A nanobody against ribonuclease VapC9

Our target is VapC9, an archaeal ribonuclease, and our binder is a nanobody, a single antibody domain with three binding loops, CDR1 to CDR3.

Target sequence: MKVLLDTNILMAPEQLGLDVFSELERLGYLEWLVPQPVIEELSWLSEHSKKGRDRRAARVGLGLAARCARIPGYGEADDILETLAVDLGAAVLTSDRELKKRLSRRGITVIYPRQSRYLEIAMQKEY

Starting nanobody: QVQLQESGGGLVQAGGSLRLSCAASGSIGPIFSAGWYRQAPGKQRELVAHSNYKGITYYADSVKGRFTISRDNAKNTVYLQMNSLKPEDTAVYYCNAKMPSDEKPTGKYWGQGTQVTVSS

This is the structural model for those sequences.
């Protein structure tokens, strides 16, 4: 199964101690996809974030992104994540509550971190 | 807290021009990326223009060649120059920006919107 990763999720292993890829494998997601705008944001944060912790987490996130397939995309990252999820039949892994709601309304499978330790597949609205 | 405020909207005749401004204030860092969206009555909000930190821009096909996004980092302000306006451009225009803040490493912020009305 395919999953798209956002910027904050790729920073999560350093910031939260969450083993994102082991959790994705546990859930059956073996194709890890990263949109180009997410890579651009991580690169920028690694140099421009005000907090050293966040700069370090972005550098770790870039290393993790190198283990993923890079997907071309242009424009605003949340719009790109939604478009790619539909086009590729992929789930989206995000901690952003607003993005989670937006994607769930479209019937897109959302994965999110729970208690900073586990990944969980979001229950769809109509279930 | 970060706030975005749009200005420069109004009533203009078809073929005219407007310049929208979006000023960022509060506990802000440098802007990573910014965009302009619009929403006409009864329609979904759509992306109009977007700019990343490298200055790479994207435009909706309906505005390409007529609209230009720019920014002034010293003023923490994002602009939309709108030329050759058409009645179809009538909408509420919203700015959006991504930047780090005291609250978040990857904060995403929206303005309240400014009305643009293009009369024939």

The site is largely helical and rich in acid. Target Glu40, Glu41, Glu76, Asp78 and Asp79 supply negative charge, while Trp44, Leu45 and Met11 offer nonpolar surface. We number sequentially along each chain, without an antibody numbering scheme. Every structure and outcome here is a computed prediction, and none has been tested at the bench. Each design is compared with the working design, the best so far, which at first is the starting nanobody.

1. We begin with P30W, K54N and P100I. Binder Pro30 in CDR1 and Pro100 in CDR3 both rest on target Trp44, while binder Lys54 in CDR2 has no regular partner. These mutations make predicted binding weaker, and we leave them behind. No reliable pose emerges. Replacing two prolines may loosen the loops or crowd the tryptophan, but we cannot single out one mutation.

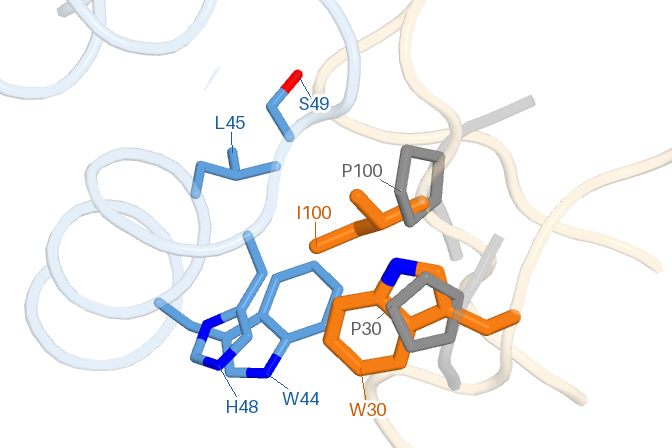
P100I and P30W overlaid on the earlier pose near target Trp44, Leu45 and His48, with old side chains gray, new ones orange and target residues blue. Each close-up shows one of several predicted models, with close polar atoms joined by dashes; a bond that most other predictions lack is treated as absent in the text.

2. Next come Y58F, P105A and T106R. In CDR2, Tyr58 lies against target Tyr74. In CDR3, Pro105 touches target Met11 and Asp54, and Thr106 hydrogen-bonds to target Asn8 while contacting Glu41 and Leu45. The predicted interaction is essentially unaffected, so the working design stands. The pose shifts: Phe58 keeps its partner, Ala105 loses its contacts, and Arg106 bonds to Asn8 and reaches Met11. The hydroxyl at position 58 looks dispensable, though gains and losses may be cancelling.

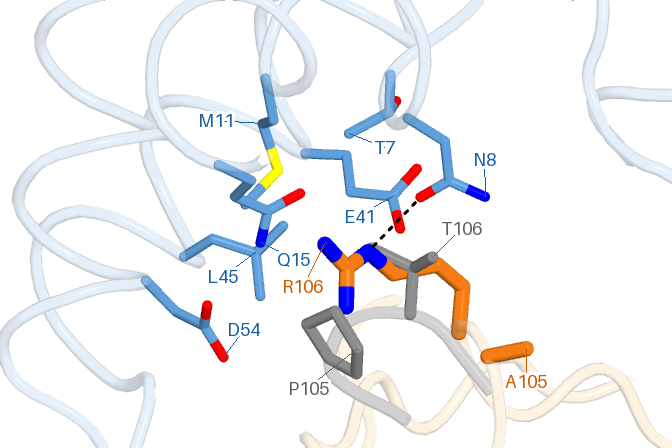
T106R and P105A near target Asn8, Met11, Glu41, Leu45 and Asp54.

3. Now take Y53R with P100F. Both original residues lean on target Trp44, and Tyr53, in CDR2, also meets target Glu40. We flag a predicted affinity loss and drop the pair. The binder cannot be placed with confidence. An arginine might seem suited to Glu40, but losing the ring at 53, adding bulk at 100, or both, could disturb the packing around Trp44.

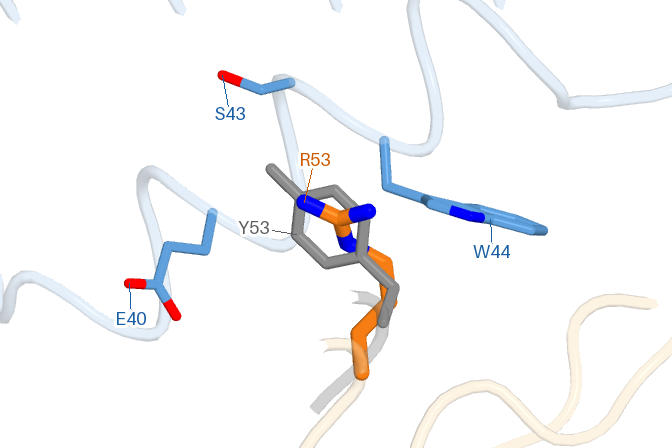
Y53R beside target Glu40, Ser43 and Trp44.

4. F32V changes a CDR1 ring that lies across target Glu40, Glu41 and Trp44. This mutation makes modelled binding weaker, and it is not kept. We get no trustworthy pose. Valine is hydrophobic too, but probably too short to cover the same surface.

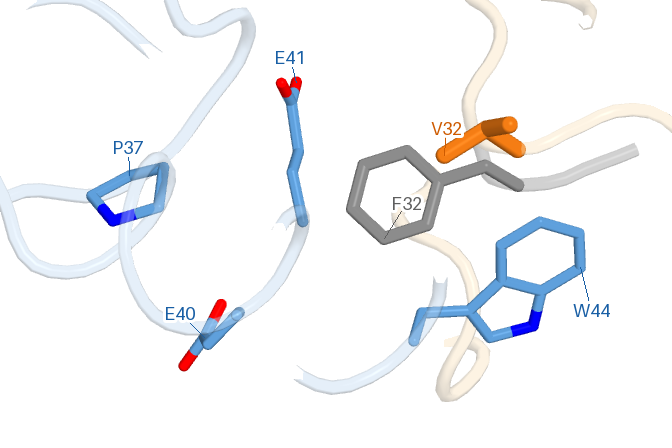
F32V among target Pro37, Glu40, Glu41 and Trp44.

5. Here we combine G29R, Y53W and K54Q. Binder Gly29 only grazes target Lys50, Tyr53 sits on target Glu40 and Trp44, and Lys54 is free. The computed interaction is about the same, and we keep the working design. Trp53 bonds to the backbone of target Glu40 and spreads over Ser43, Trp44 and His48, while Arg29 and Gln54 find no lasting partner. Hydrogen bonds from binder Ile28 to target Lys50 and binder Tyr37 to target Asp79 disappear, perhaps offsetting the larger ring.

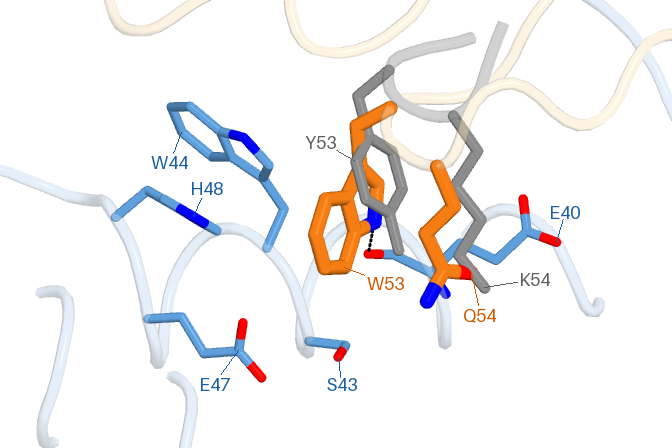
Y53W and K54Q near target Glu40, Ser43, Trp44, Glu47 and His48.

6. Consider Y58R, K98G and P105G. Tyr58 contacts target Tyr74, Lys98 in CDR3 forms salt bridges with target Glu41 and Glu76, and Pro105 touches target Met11 and Asp54. The flag here is an expected loss of affinity, so we discard them. No dependable pose is found. Removing a positive charge between acids is a plausible cause, though the other mutations may contribute, and two glycines could also slacken CDR3.

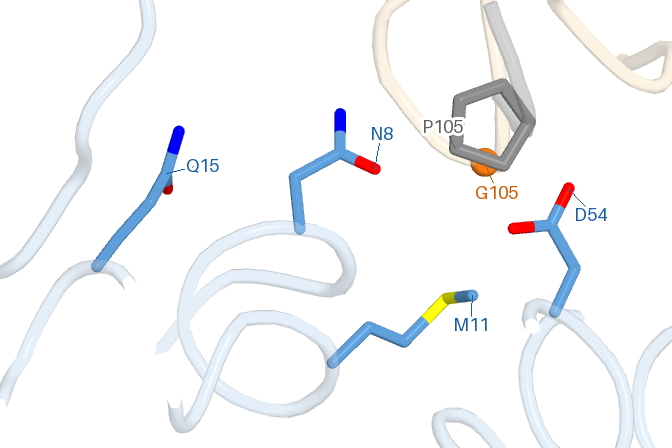
P105G near target Asn8, Met11, Gln15 and Asp54.

7. Y53F removes just the hydroxyl from the ring touching target Glu40 and Trp44. It makes predicted binding no different, and the working design is unchanged. Phe53 stays on Trp44 and lets go of Glu40. Along with the tryptophan variant, this suggests that an aromatic face matters more here than the hydroxyl.

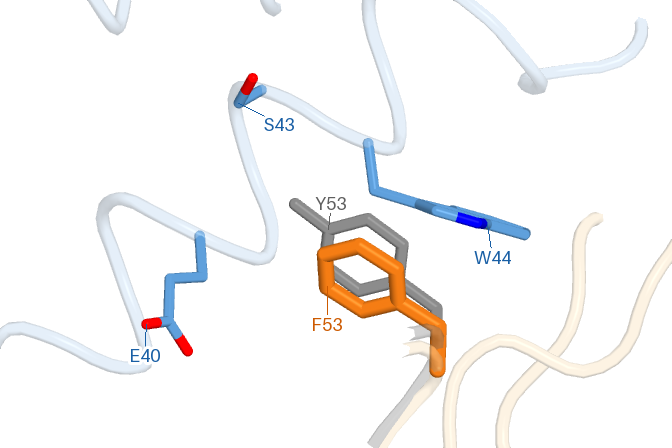
Y53F beside target Glu40, Ser43 and Trp44.

8. We turn to F32N, K54Y and D102E. Phe32 covers target Glu40, Glu41 and Trp44, Lys54 has no stable contact, and binder Asp102 in CDR3 brushes target Lys51. The modelled interaction comes out about even, so nothing carries forward. Asn32 retains only Trp44, and Glu102 remains marginal. Tyr54, however, settles on Trp44 and bonds to its backbone, so a new ring may compensate for the one removed.

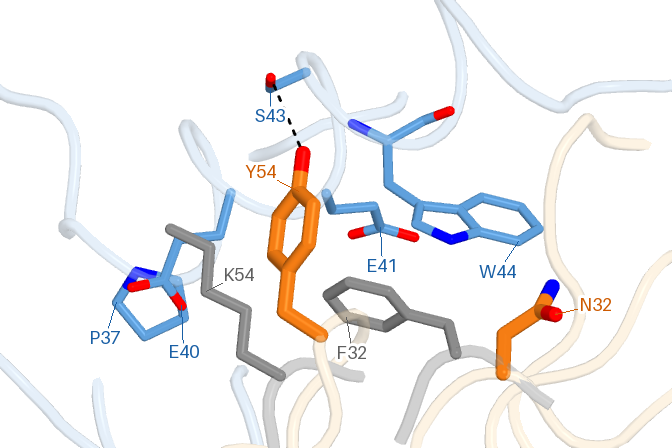
F32N and K54Y near target Glu40, Glu41, Ser43 and Trp44.

9. F32Y and A34M both fall in CDR1, where Phe32 touches target Glu40, Glu41 and Trp44, and Ala34 has no steady partner. We flag a predicted affinity gain, and this becomes the working design. Tyr32 holds Glu41 and Trp44, Met34 makes no consistent target contact, and several contacts elsewhere vanish. The contacts do not explain the gain. Methionine might support the loops, but neither mutation is tested alone.

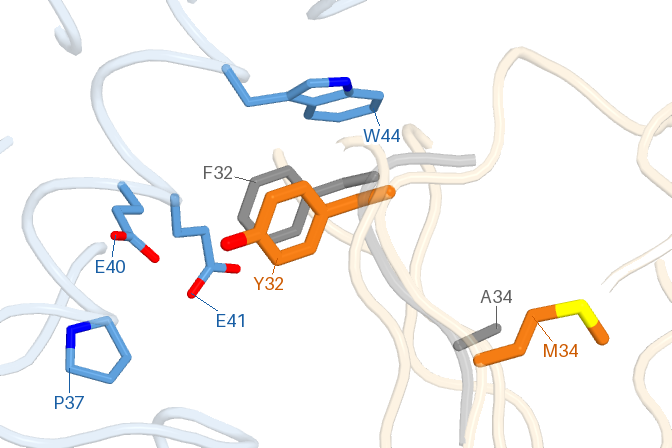
F32Y and A34M, with target Pro37, Glu40, Glu41 and Trp44.

10. D102I replaces an aspartate that now makes a backbone hydrogen bond with target Lys51. It makes computed binding stronger, and we adopt it. In a shifted pose, Ile102 makes backbone hydrogen bonds with target Gln15 and Asp54 and nestles against Arg53 and Ala57. Binder Glu103 gains a salt bridge to target Arg53, while binder Lys98 loses its bridge to target Glu76. Trading an acid for a nonpolar side chain probably helps this loop settle near Asp54.

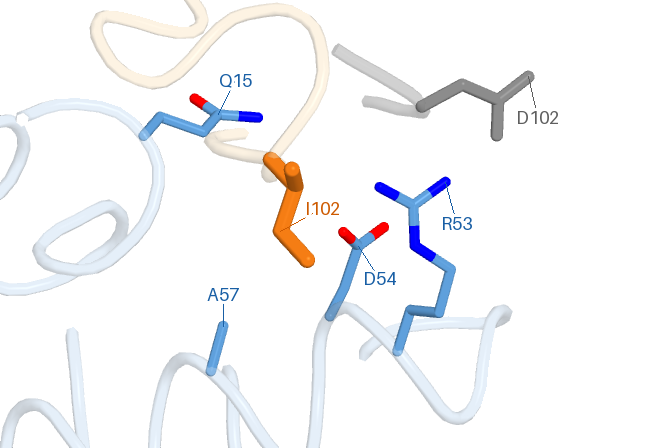
D102I near target Gln15, Arg53, Asp54 and Ala57, with the old binder overlaid on the new pose.

11. Now we pair Y32N with P105G. Tyr32 rests on target Glu41 and Trp44, and Pro105 currently on target Asn8 and Ala12. The predicted interaction suffers badly, and both are dropped. Asn32 keeps only Trp44, Gly105 disengages, and binder Ile102 loses its hold on target Asp54 and Ala57. Asparagine was tolerated in design 8, but here there is no Tyr54 to compensate, and glycine may loosen CDR3.

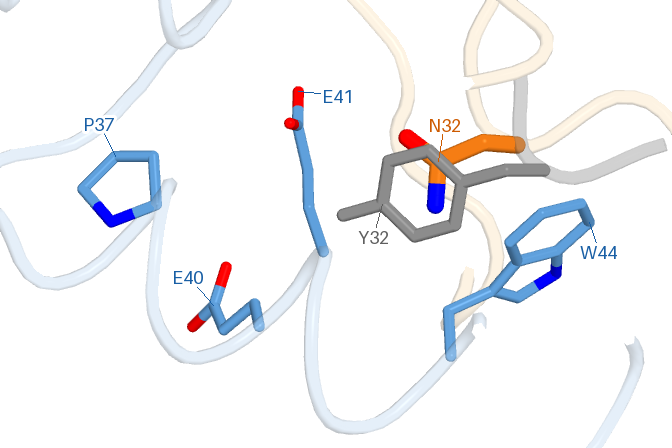
Y32N beside target Pro37, Glu40, Glu41 and Trp44.

12. G107K adds a charged side chain at a CDR3 position with no regular target contact. We flag a large predicted loss of affinity and keep the glycine. Lys107 finds no partner, yet the pose moves, separating binder Pro30 from target Trp44 and binder Ile102 from target Gln15. Glycine can adopt backbone angles that other residues resist, so it may be shaping the loop.

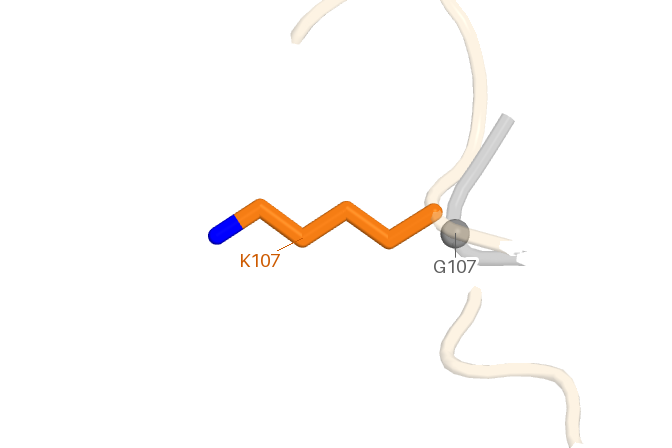
G107K, with the old binder overlaid on the new pose and no target residue near enough to draw.

13. Y32M puts a flexible chain in place of the ring on target Glu41 and Trp44. It makes expected binding much weaker, so it is set aside. Met32 touches both residues and Glu40 too, but the pose shifts and binder Ile102 leaves target Gln15 and Arg53. Reaching the same neighbours is apparently not enough; a flat, rigid ring may position the binder better.

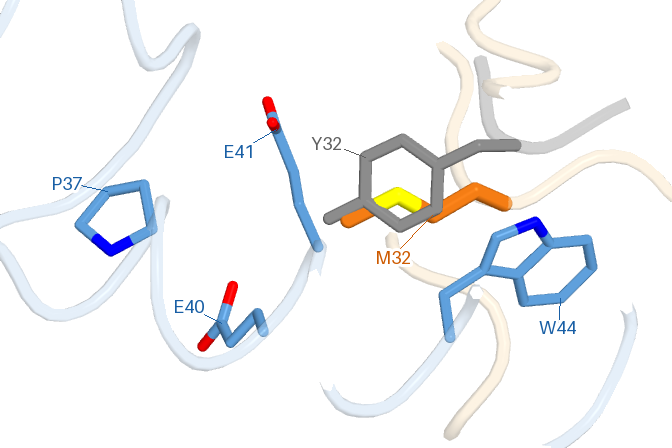
Y32M among target Pro37, Glu40, Glu41 and Trp44.

14. E103W, P105N and K108R all alter CDR3. Glu103 pairs with target Arg53 while sitting near the like-charged Asp54, Pro105 touches target Asn8 and Ala12, and Lys108 bridges target Asp78 and Asp96. The modelled interaction suffers, and the working design stays. In the altered pose, Trp103 has no firm contact and Asn105 only skims target Arg97. Arg108 bridges target Asp78 and Asp79 but lies near the positive Arg102. The lost contacts and this repulsion could each contribute.

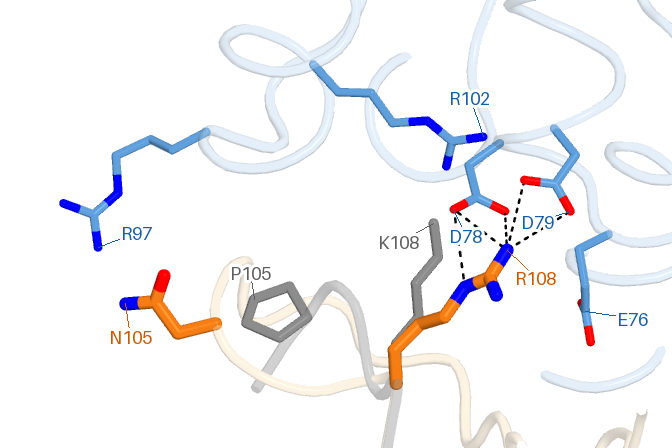
K108R and P105N near target Glu76, Asp78, Asp79, Arg97 and Arg102, with the old binder overlaid on the new pose.

15. Take Y32F, S33A and T106L. Tyr32 lies on target Glu41 and Trp44, Ser33 has no lasting contact, and Thr106 now touches target Asn8 and Asp96. We flag a predicted gain in affinity and adopt all three. The pose shifts, Phe32 regains target Glu40, and Ala33 stays uninvolved. Leu106 fits against target Glu41, Trp44 and Leu45, and binder Tyr37 and Asn52 hydrogen-bond to target Asp79 and Glu40, respectively. Leucine plausibly suits this nonpolar patch, though we cannot separate its contribution from the others.

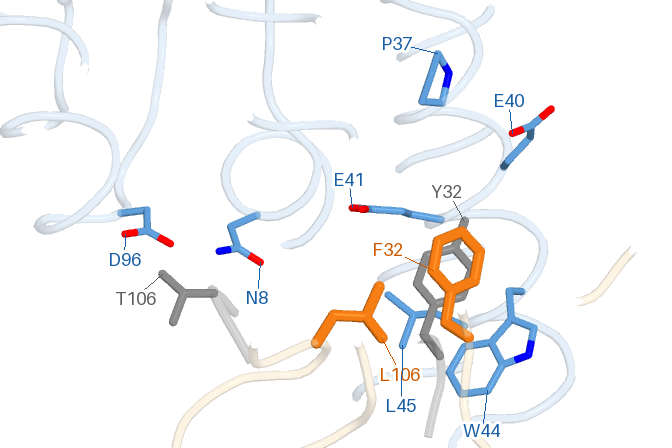
Y32F and T106L near target Asn8, Glu40, Glu41, Trp44, Leu45 and Asp96.

Design 15 is the best overall, with a confidently modelled interface and much stronger predicted binding than the start. It carries S33A, A34M, D102I and T106L, with position 32 back to phenylalanine.

Final nanobody: QVQLQESGGGLVQAGGSLRLSCAASGSIGPIFAMGWYRQAPGKQRELVAHSNYKGITYYADSVKGRFTISRDNAKNTVYLQMNSLKPEDTAVYYCNAKMPSIEKPLGKYWGQGTQVTVSS

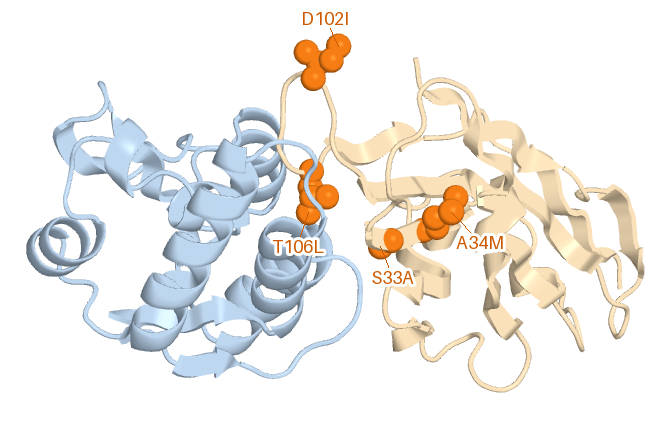
The final complex, with the target pale blue, the binder pale orange and side chains that differ from the start as orange spheres.

So what does VapC9 want? The predictions favor surrounding target Trp44 with rings and nonpolar side chains: binder Pro30 and Pro100, phenylalanine or tyrosine at 32, an aromatic at 53, and Leu106, which also reaches target Leu45. Around that core, they favor lysines facing acids, with binder Lys98 at target Glu41 and Glu76, Lys104 at Asp96 and Glu98, and Lys108 at Asp78. Binder Tyr37 and Asn52 add hydrogen bonds, and a ring at 58 meets target Tyr74.

They also favor isoleucine over aspartate at binder position 102, although its contacts do not persist in the final pose, and Met34 and Ala33 come along without individual evidence. The things to avoid are giving up the ring at 32 without compensation, putting lysine in place of Gly107 and, less certainly, stripping Lys98 or replacing the prolines at 30 and 100. Alanine is tolerated at 105 in one combination, but the designs with glycine or asparagine there all lose predicted affinity.